Side-chain substitutions in a minibinder against Arabidopsis HCS1

A proline set within a helix marks this binding site, with a beta strand and several loops nearby. The target is HCS1, the chloroplastic biotin--protein ligase 1 of Arabidopsis thaliana, and the binder is an 86-residue miniprotein. All structures and binding effects were computed rather than measured.

Target sequence: AMESDASCSLVLCGKSSVETEVAKGLKNKNSLKLPDNTKVSLILESEAKNLVKDDDNSFNLSLFMNSIITHRFGRFLIWSPRLSSTHDVVSHNFSELPVGSVCVTDIQFKGRGRTKNVWESPKGCLMYSFTLEMEDGRVVPLIQYVVSLAVTEAVKDVCDKKGLPYIDVKIKWPNDLYVNGLKVGGILCTSTYRSKKFNVSVGVGLNVDNGQPTTCLNAVLKGMAPESNLLKREEILGAFFHKFEKFFDLFMDQGFKSLEELYYRTWLHSEQRVIVEDKVEDQVVQNVVTIQGLTSSGYLLAVGDDNQMYELHPDGNSFDFFKGLVRRKI

Starting binder: MTIKITFKIEAMKMEIEIEITVSDPEELAEIFRWLLELAEKFGADEIEIEVRVEENGKTYKFTIKVSDPEEALRILEEIIKLIKEL

This is the structural model for those sequences.
């Protein structure tokens, strides 16, 4: 049956008494809204026994909150077992929520709004969205790279701490995550500018323990170490915020250059040779270029066999083959 | 007069929206210049600007969706002239 537009329950959970008082205030005012006039019921974690099932597949709120050691990010959590979009929750309620609030769901529906690729989220997929603020618009799009780095480093950190084999999660420009040539995750960032600040909403989907439609981290792990303990979504999310808060502080203080070396170590495109196709007066011209890194704007920097430097703006249709768009930067 | 500007760009698959409200059309040239400079810094492939003007109980709307900042600037200058004639 189709999900009703009539109601949606959101469970509010705070790390400390400060965040818990925010949750109480939001509930008392019924302050949160969703698109499409969906009615929202706000429930405190202490009241939520009927929605929080004690099974292995539900997101464990206590496990996550106990892992949080951050000062800003991940300290206020919104959870629902099923949502149309975690991103809508935090973006439409940005001003009502503490900055750094996170929304998590076990199952996310498809078919909302304009999307290039609708992300389907069966149980086992880590689906979350959170907020941040930035003042300098010129570097706002680079936040995607900071998030990607934090995801890859979080997976590495959890595996290391649990004595598990290394899972080589690679970043595909600009916002996809891959393992062994298969997509395991994606990042969606949007921003609105109001009151002289850029309000940034970050959505992340990561295939941790879902079997379809591609691969997931636990499937890779089972192939490498069949008898090992498996990854939990809560552990990865906790590690994510720990890494992200540190990287975000470094990014805001010193720019993306401070993270570049670590970023390129997990980047799929290092020294990648790609075919760039241009159309010149009804003729298709193909050139081979070598990817060198990122430009200051965050696009791809490449060098051709002619030793000229190019800024590439790939469309979303090709990984090894860039058609129809080449920008030459002198 | 109430002038609301909505500016939308996409860069590296990230969508950015800027909303600005002013009451004096003399401020528009500087605002549009700032918005187009931001689009240039992002290397944006497509720019969408909506200008909504409310004056004397009437609403006027101008919409621009272009990929070339120079074309956008030319059109915005014409829009400023039209708004000043209201």
């Amino acid at each position: 049956a189709m999900e009703s537009d009539a109601s949606c329950s959101l469970v509010l959970c705070g790390k400390s008494s400060v965040e818990t008082e925010v949750a109480k205030g939001l509930k008392n005012k019924n302050s949160l809204k969703l698109p499409d006039n969906t009615k929202v019921s706000l429930i405190l974690e202490s009241e939520a026994k009927n929605l929080v099932k004690d099974d292995d597949n539900s997101f464990n709120l206590s496990l996550f909150m106990n892992s949080i050691i951050t000062h800003r990010f991940g300290r206020f959590l919104i959870w629902s077992p099923r949502l149309s979009s975690t991103h809508d929750v935090v973006s439409h309620n940005f001003s009502e929520l503490p900055v750094g609030s996170v929304c998590v769901t076990d199952i996310q529906f498809k078919g909302r709004g304009r999307t290039k690729n609708v992300w389907e989220s069966p149980k086992g997929c880590l689906m979350y969205s959170f907020t941040l603020e930035m003042e300098d618009g010129r570097v706002v799009p680079l936040i995607q790279y900071v998030v990607s780095l934090a995801v890859t480093e979080a997976v590495k950190d959890v595996c290391d701490k649990k004595g598990l084999p290394y899972i080589d999660v690679k970043i595909k420009w600009p916002n996809d995550l891959y393992v062994n040539g298969l997509k395991v995750g994606g990042i969606l960032c949007t921003s609105t500018y109001r009151s002289k600040k850029f309000n940034v909403s970050v959505g992340v989907g990561l295939n941790v323990d879902n079997g379809q439609p591609t691969t997931c981290l636990n499937a890779v792990l089972k192939g490498m170490a069949p008898e090992s303990n498996l990854l939990k979504r809560e552990e990865i999310l906790g590690a994510f915020f720990h890494k992200f808060e540190k990287f975000f502080d470094l990014f805001m203080d010193q720019g993306f250059k401070s993270l570049e070396e670590l970023y390129y170590r997990t980047w799929l495109h290092s020294e990648q040779r790609v075919i760039v196709e241009d159309k010149v007066e009804d003729q298709v011209v193909q050139n081979v270029v070598t990817i060198q890194g990122l430009t200051s704007s965050g696009y791809l920097l490449a060098v051709g066999d002619d030793n000229q430097m190019y800024e590439l703006h790939p469309d979303g249709n090709s990984f090894d083959f860039f058609k129809g768009l080449v920008r030459r930067k002198i | 007069m109430t002038i609301k500007i909505t500016f939308k760009i996409e860069a590296m698959k990230m969508e950015i929206e800027i909303e600005i409200t002013v009451s004096d059309p003399e401020e528009l040239a500087e605002i549009f210049r700032w918005l187009l400079e931001l689009a240039e810094k992002f290397g944006a492939d497509e720019i969408e600007i909506e200008v909504r003007v409310e004056e004397n109980g009437k609403t006027y709307k101008f919409t621009i969706k272009v990929s070339d900042p120079e074309e956008a600037l030319r059109i915005l200058e014409e829009i400023i002239k039209l708004i000043k004639e209201l």

In the starting model, the binder's second strand paired with the target backbone at S191 and Y193. Binder M12, M14, I16 and F42 gathered around the proline, target P141. Each trial altered the incumbent, meaning the best design up to that point, and all substituted positions belong to the binder.

Trial 1 made A to S at position 11 and I to V at position 47. With these substitutions, predicted binding came out far weaker than for the starting design, which was kept. Binder A11, on the first strand, had grazed target P141, Q144 and Y299; serine held no lasting contact, and the binder docked differently. A hydroxyl may be unwelcome there, but its effect could not be separated from that of position 47, which lay off the interface.

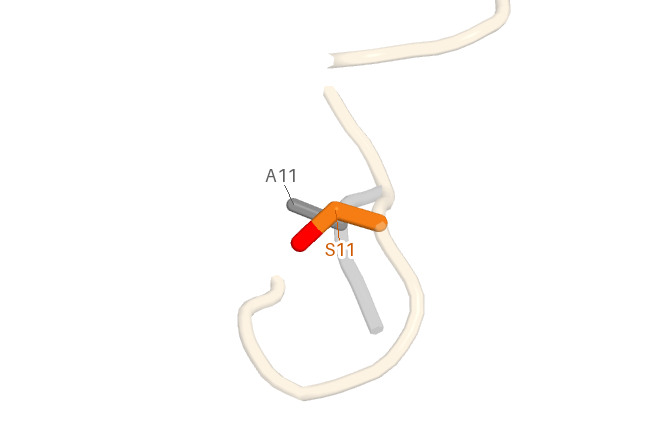
A to S at position 11, with the old binder overlaid on the new pose; close-ups show old side chains in gray, new ones in orange and target residues, when near enough, in blue. Each close-up shows one of several predicted models, with close polar atoms joined by dashes; the text follows the consensus of the predictions, so the two can differ.

Trial 2 made I to L at position 47, which was expected to strengthen the complex and was carried forward. Neither side chain on this third strand engaged the target, but binder E19 gained a backbone hydrogen bond with target Y193. Leucine may have adjusted the binder's own packing so that the strand pairing ran further.

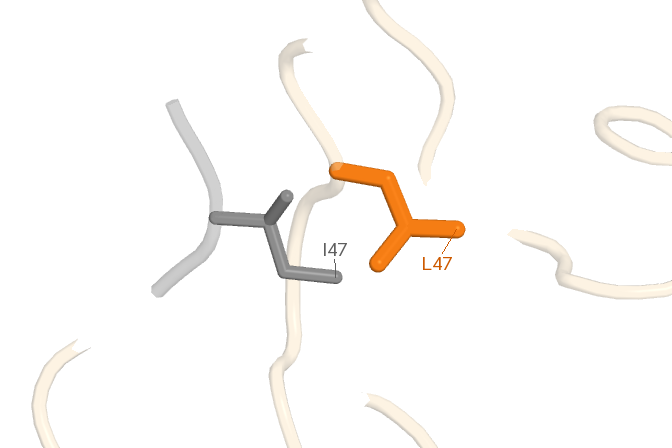
I to L at position 47, with no target residue near enough to draw.

Trial 3 made K to Y at position 13 and M to W at position 14. The variant was predicted to bind far less tightly than the incumbent. Binder K13 had rested on target P174, while M14 nestled among target V140, I143, Q144 and C189 through S191. The variant could not be placed reliably, so its contacts were unknown. Rigid tryptophan may not fit a space that suits flexible methionine, though the tyrosine could also be responsible.

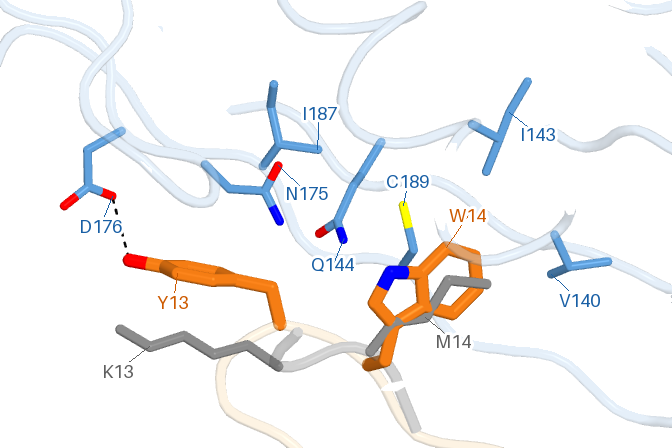
M to W at position 14 and K to Y at position 13, with target residues including V140, I143, Q144 and C189.

Trial 4 made I to M at position 16 and L to V at position 47. The computed binding call was a probable loss. Binder I16, on the pairing strand, had lain against target P141, S191 and F198. Methionine kept the proline and phenylalanine and reached G137 and V140 but left S191, perhaps trading support at the target's strand for contact with its helix. Position 47 again stayed clear of the target.

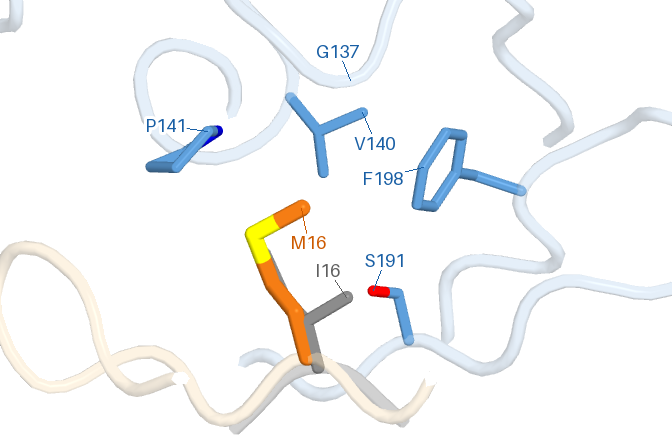
I to M at position 16, with target G137, V140, P141, S191 and F198.

Trial 5 made I to L at position 16 and L to V at position 47. With this pair, modelled binding came out weaker than for the incumbent. Leucine kept target S191 and F198 and added T192, but lost P141. Despite some gains elsewhere, binder M14 lost target Q144 and T190, and binder I18 lost target F198. Beta-branched isoleucine favors strands and may have held its neighbors in place better, although the valine was a possible contributor.

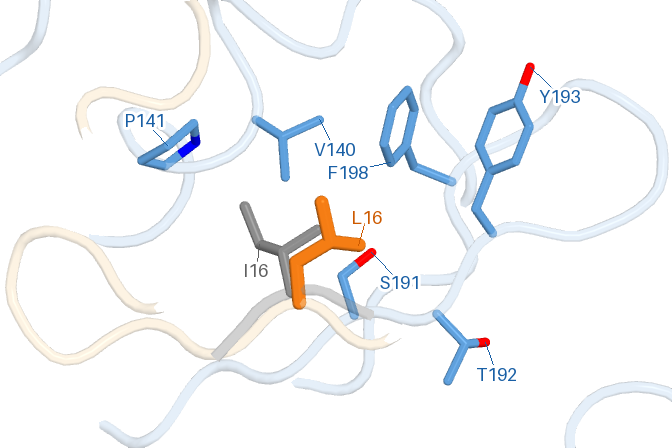
I to L at position 16, with target residues including P141, S191, T192 and F198.

Trial 6 made E to L at position 40 and L to V at position 47. These were expected to leave the complex about as stable, and the incumbent stayed. Neither position held a steady target contact before or after, and a new salt bridge from binder D45 to target R327 brought no evident benefit. Unless opposing effects cancelled, V47 was harmless, which pointed to position 16 in the preceding two trials.

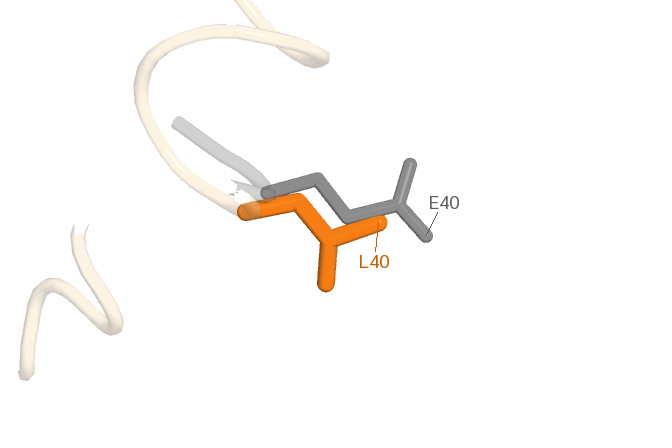
E to L at position 40, with no target residue in drawing range.

Trial 7 made I to F at position 16 and L to V at position 47. The variant was predicted to bind far less tightly than the incumbent. Phenylalanine lay on target V140 and P141, giving up S191 and F198. Binder M12 also lost target S297, and binder M14 lost target T190. The ring was probably too bulky for the space between the target's helix and strand.

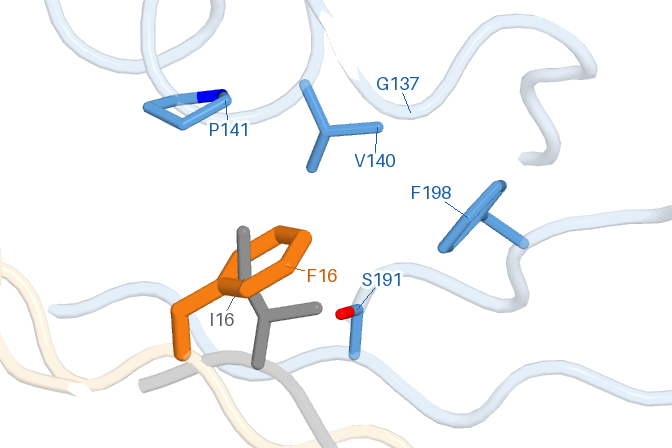
I to F at position 16, with target G137, V140, P141, S191 and F198.

Trial 8 made E to D at position 10 and L to V at position 47. The computed call was a gain in binding, and both entered the incumbent. The shorter aspartate brushed target Y299, where glutamate had made no steady contact, and V47 remained off the interface. These contacts did little to explain the gain.

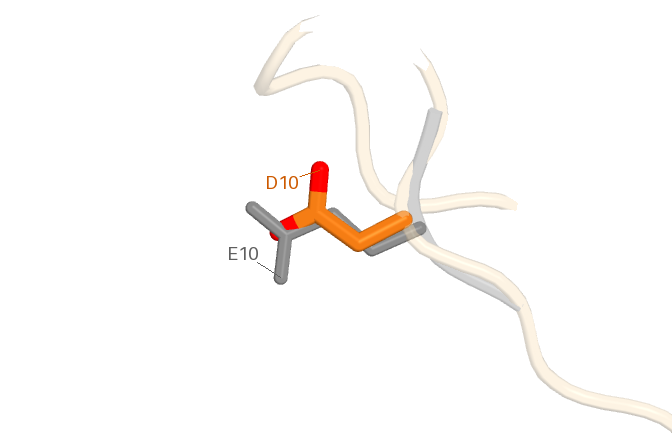
E to D at position 10, with no target residue close enough to show.

Trial 9 made D to E at position 10 and E to W at position 17. With both, predicted binding came out far weaker than for the incumbent. Position 10 lost its light touch on target Y299. Binder E17 had formed backbone hydrogen bonds with target S191 and Y193; in a different pose, tryptophan lay against target R114 and L188 and made a backbone hydrogen bond to Q144. The large aromatic group may have favored another surface at the expense of strand pairing.

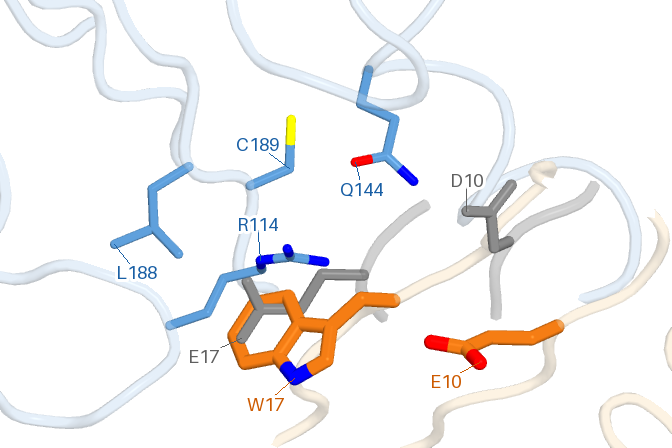
E to W at position 17 and D to E at position 10, with the old binder overlaid on the new pose beside target R114, Q144, L188 and C189.

Trial 10 made D to E at position 10 and M to L at position 12, a pair expected to weaken the complex. In its loop, binder M12 had touched target P141, W173, S297, G298 and Y299. Leucine exchanged S297 for Y145 and kept the backbone hydrogen bond to target Q144. Binder K41 and F42 also lost target S297, and position 10 left target Y299. Unbranched methionine may reach S297 more easily, but neither substitution was tested alone.

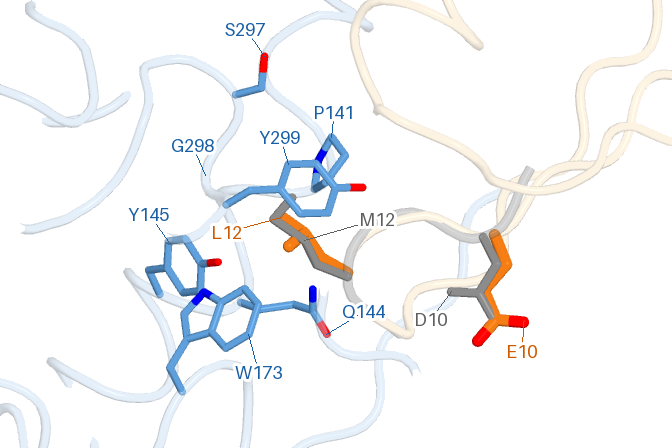
M to L at position 12 and D to E at position 10, with target residues including Y145, W173, S297 and Y299.

Trial 11 made M to S at position 1, D to E at position 10, E to L at position 40, K to W at position 41 and L to R at position 82. The variant was predicted to bind slightly more tightly and became the incumbent. Binder K41, on the first helix, had leaned on target R138 and S297. Tryptophan kept both, added S296, hydrogen bonded to the R138 backbone and made a backbone hydrogen bond to S297.

Its broad ring and hydrogen bond donor made W41 a plausible but unproven source of the gain. Binder positions 1 and 82 stayed off the interface, position 10 still grazed target Y299, and position 40 lost a faint contact with target R328.

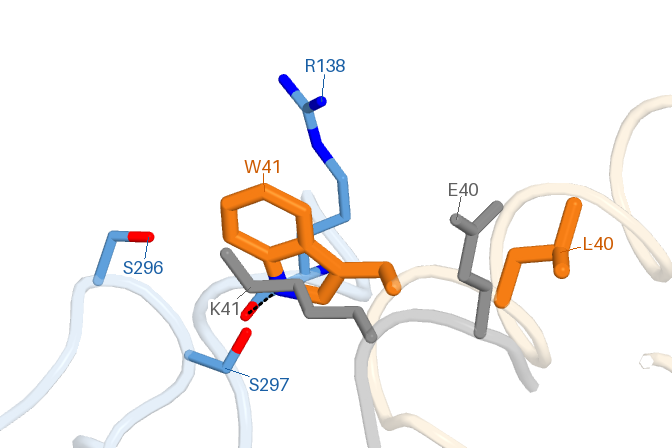
K to W at position 41 and E to L at position 40, with target R138, S296 and S297.

Trial 12 made L to E at position 40. The computed binding call was essentially no change, and L40 stayed. Neither residue steadily touched the target, which probably explains why charged and nonpolar side chains served equally.

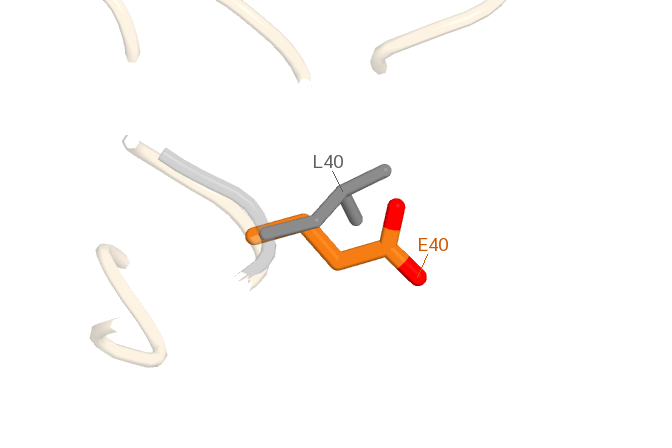
L to E at position 40, with no target residue near enough to draw.

Trial 13 made E to N at position 17. With asparagine, modelled binding came out about equal to the incumbent, which was retained. The backbone hydrogen bonds to target S191 and Y193 survived. Added contact with target T192, and links from binder G43 and D45 to target R328, brought no clear advantage. Position 17 appeared to work mainly through its backbone, provided the side chain allowed the pairing.

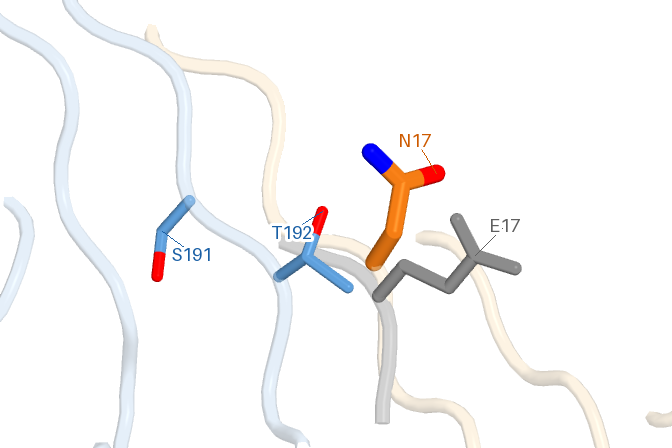
E to N at position 17, with target S191 and T192.

Trial 14 made I to M at position 18 and F to A at position 42. Together they were expected to weaken the complex greatly. Binder F42 had covered target G137, R138 and P141, with a backbone hydrogen bond to Y299, and alanine kept none of this. The binder shifted, taking position 18 from target Y193 and F198 to V140, P141 and T190. Losing the ring may have removed an anchor, though the methionine could share the blame.

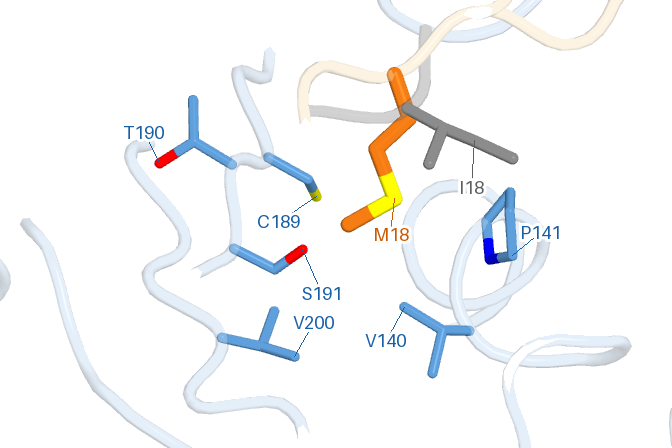
I to M at position 18, with the old binder overlaid on the new pose near target residues including V140, P141 and T190.

Trial 15 made I to V at position 18, L to E at position 40 and R to E at position 52. The variant was predicted to bind about as well as the incumbent and was not adopted. Valine kept target Y193 but lost F198, and the other two positions stayed off the interface. Binder K13 moved from target P174 to F319, while binder G43 and D45 engaged target R328. A smaller beta-branched residue seemed sufficient at position 18.

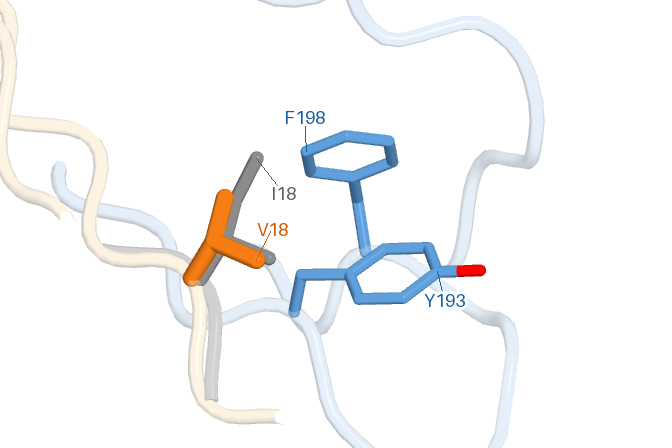
I to V at position 18, with target Y193 and F198.

The best design overall came from trial 11, with a confidently modelled interface and predicted binding far better than at the start. It differed from the starting binder by S1, L40, W41, V47 and R82.

Final binder: STIKITFKIEAMKMEIEIEITVSDPEELAEIFRWLLELALWFGADEVEIEVRVEENGKTYKFTIKVSDPEEALRILEEIIKRIKEL

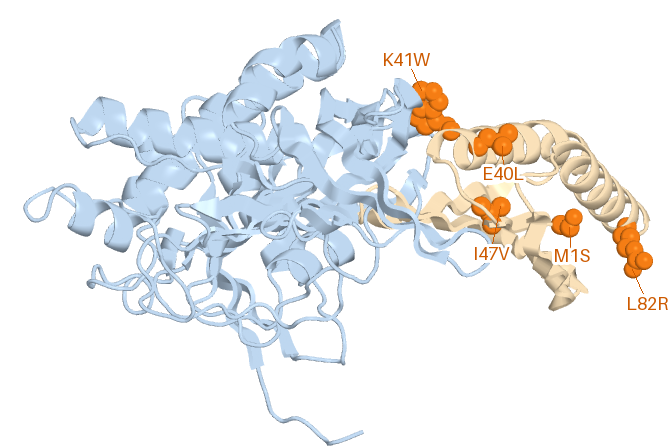
The final complex, with the target pale blue, the binder pale orange and side chains that differ from the start as orange spheres.

The predictions favored a binder strand whose backbone, at positions 15, 17 and 19, paired with target S191 and Y193, together with closely fitted nonpolar side chains around target P141. On the binder, that meant flexible methionines at positions 12 and 14, isoleucine at 16, and isoleucine or valine at 18. They also favored aromatic residues at binder positions 41 and 42 against target R138, and alanine at 11, although all these preferences came from combined substitutions. Binder position 40 was permissive, while position 47 could matter without touching the target. The changes to avoid, by these predictions, were large rings at binder positions 13, 14, 16 and 17, leucine at 12 or 16, and loss of the ring at 42.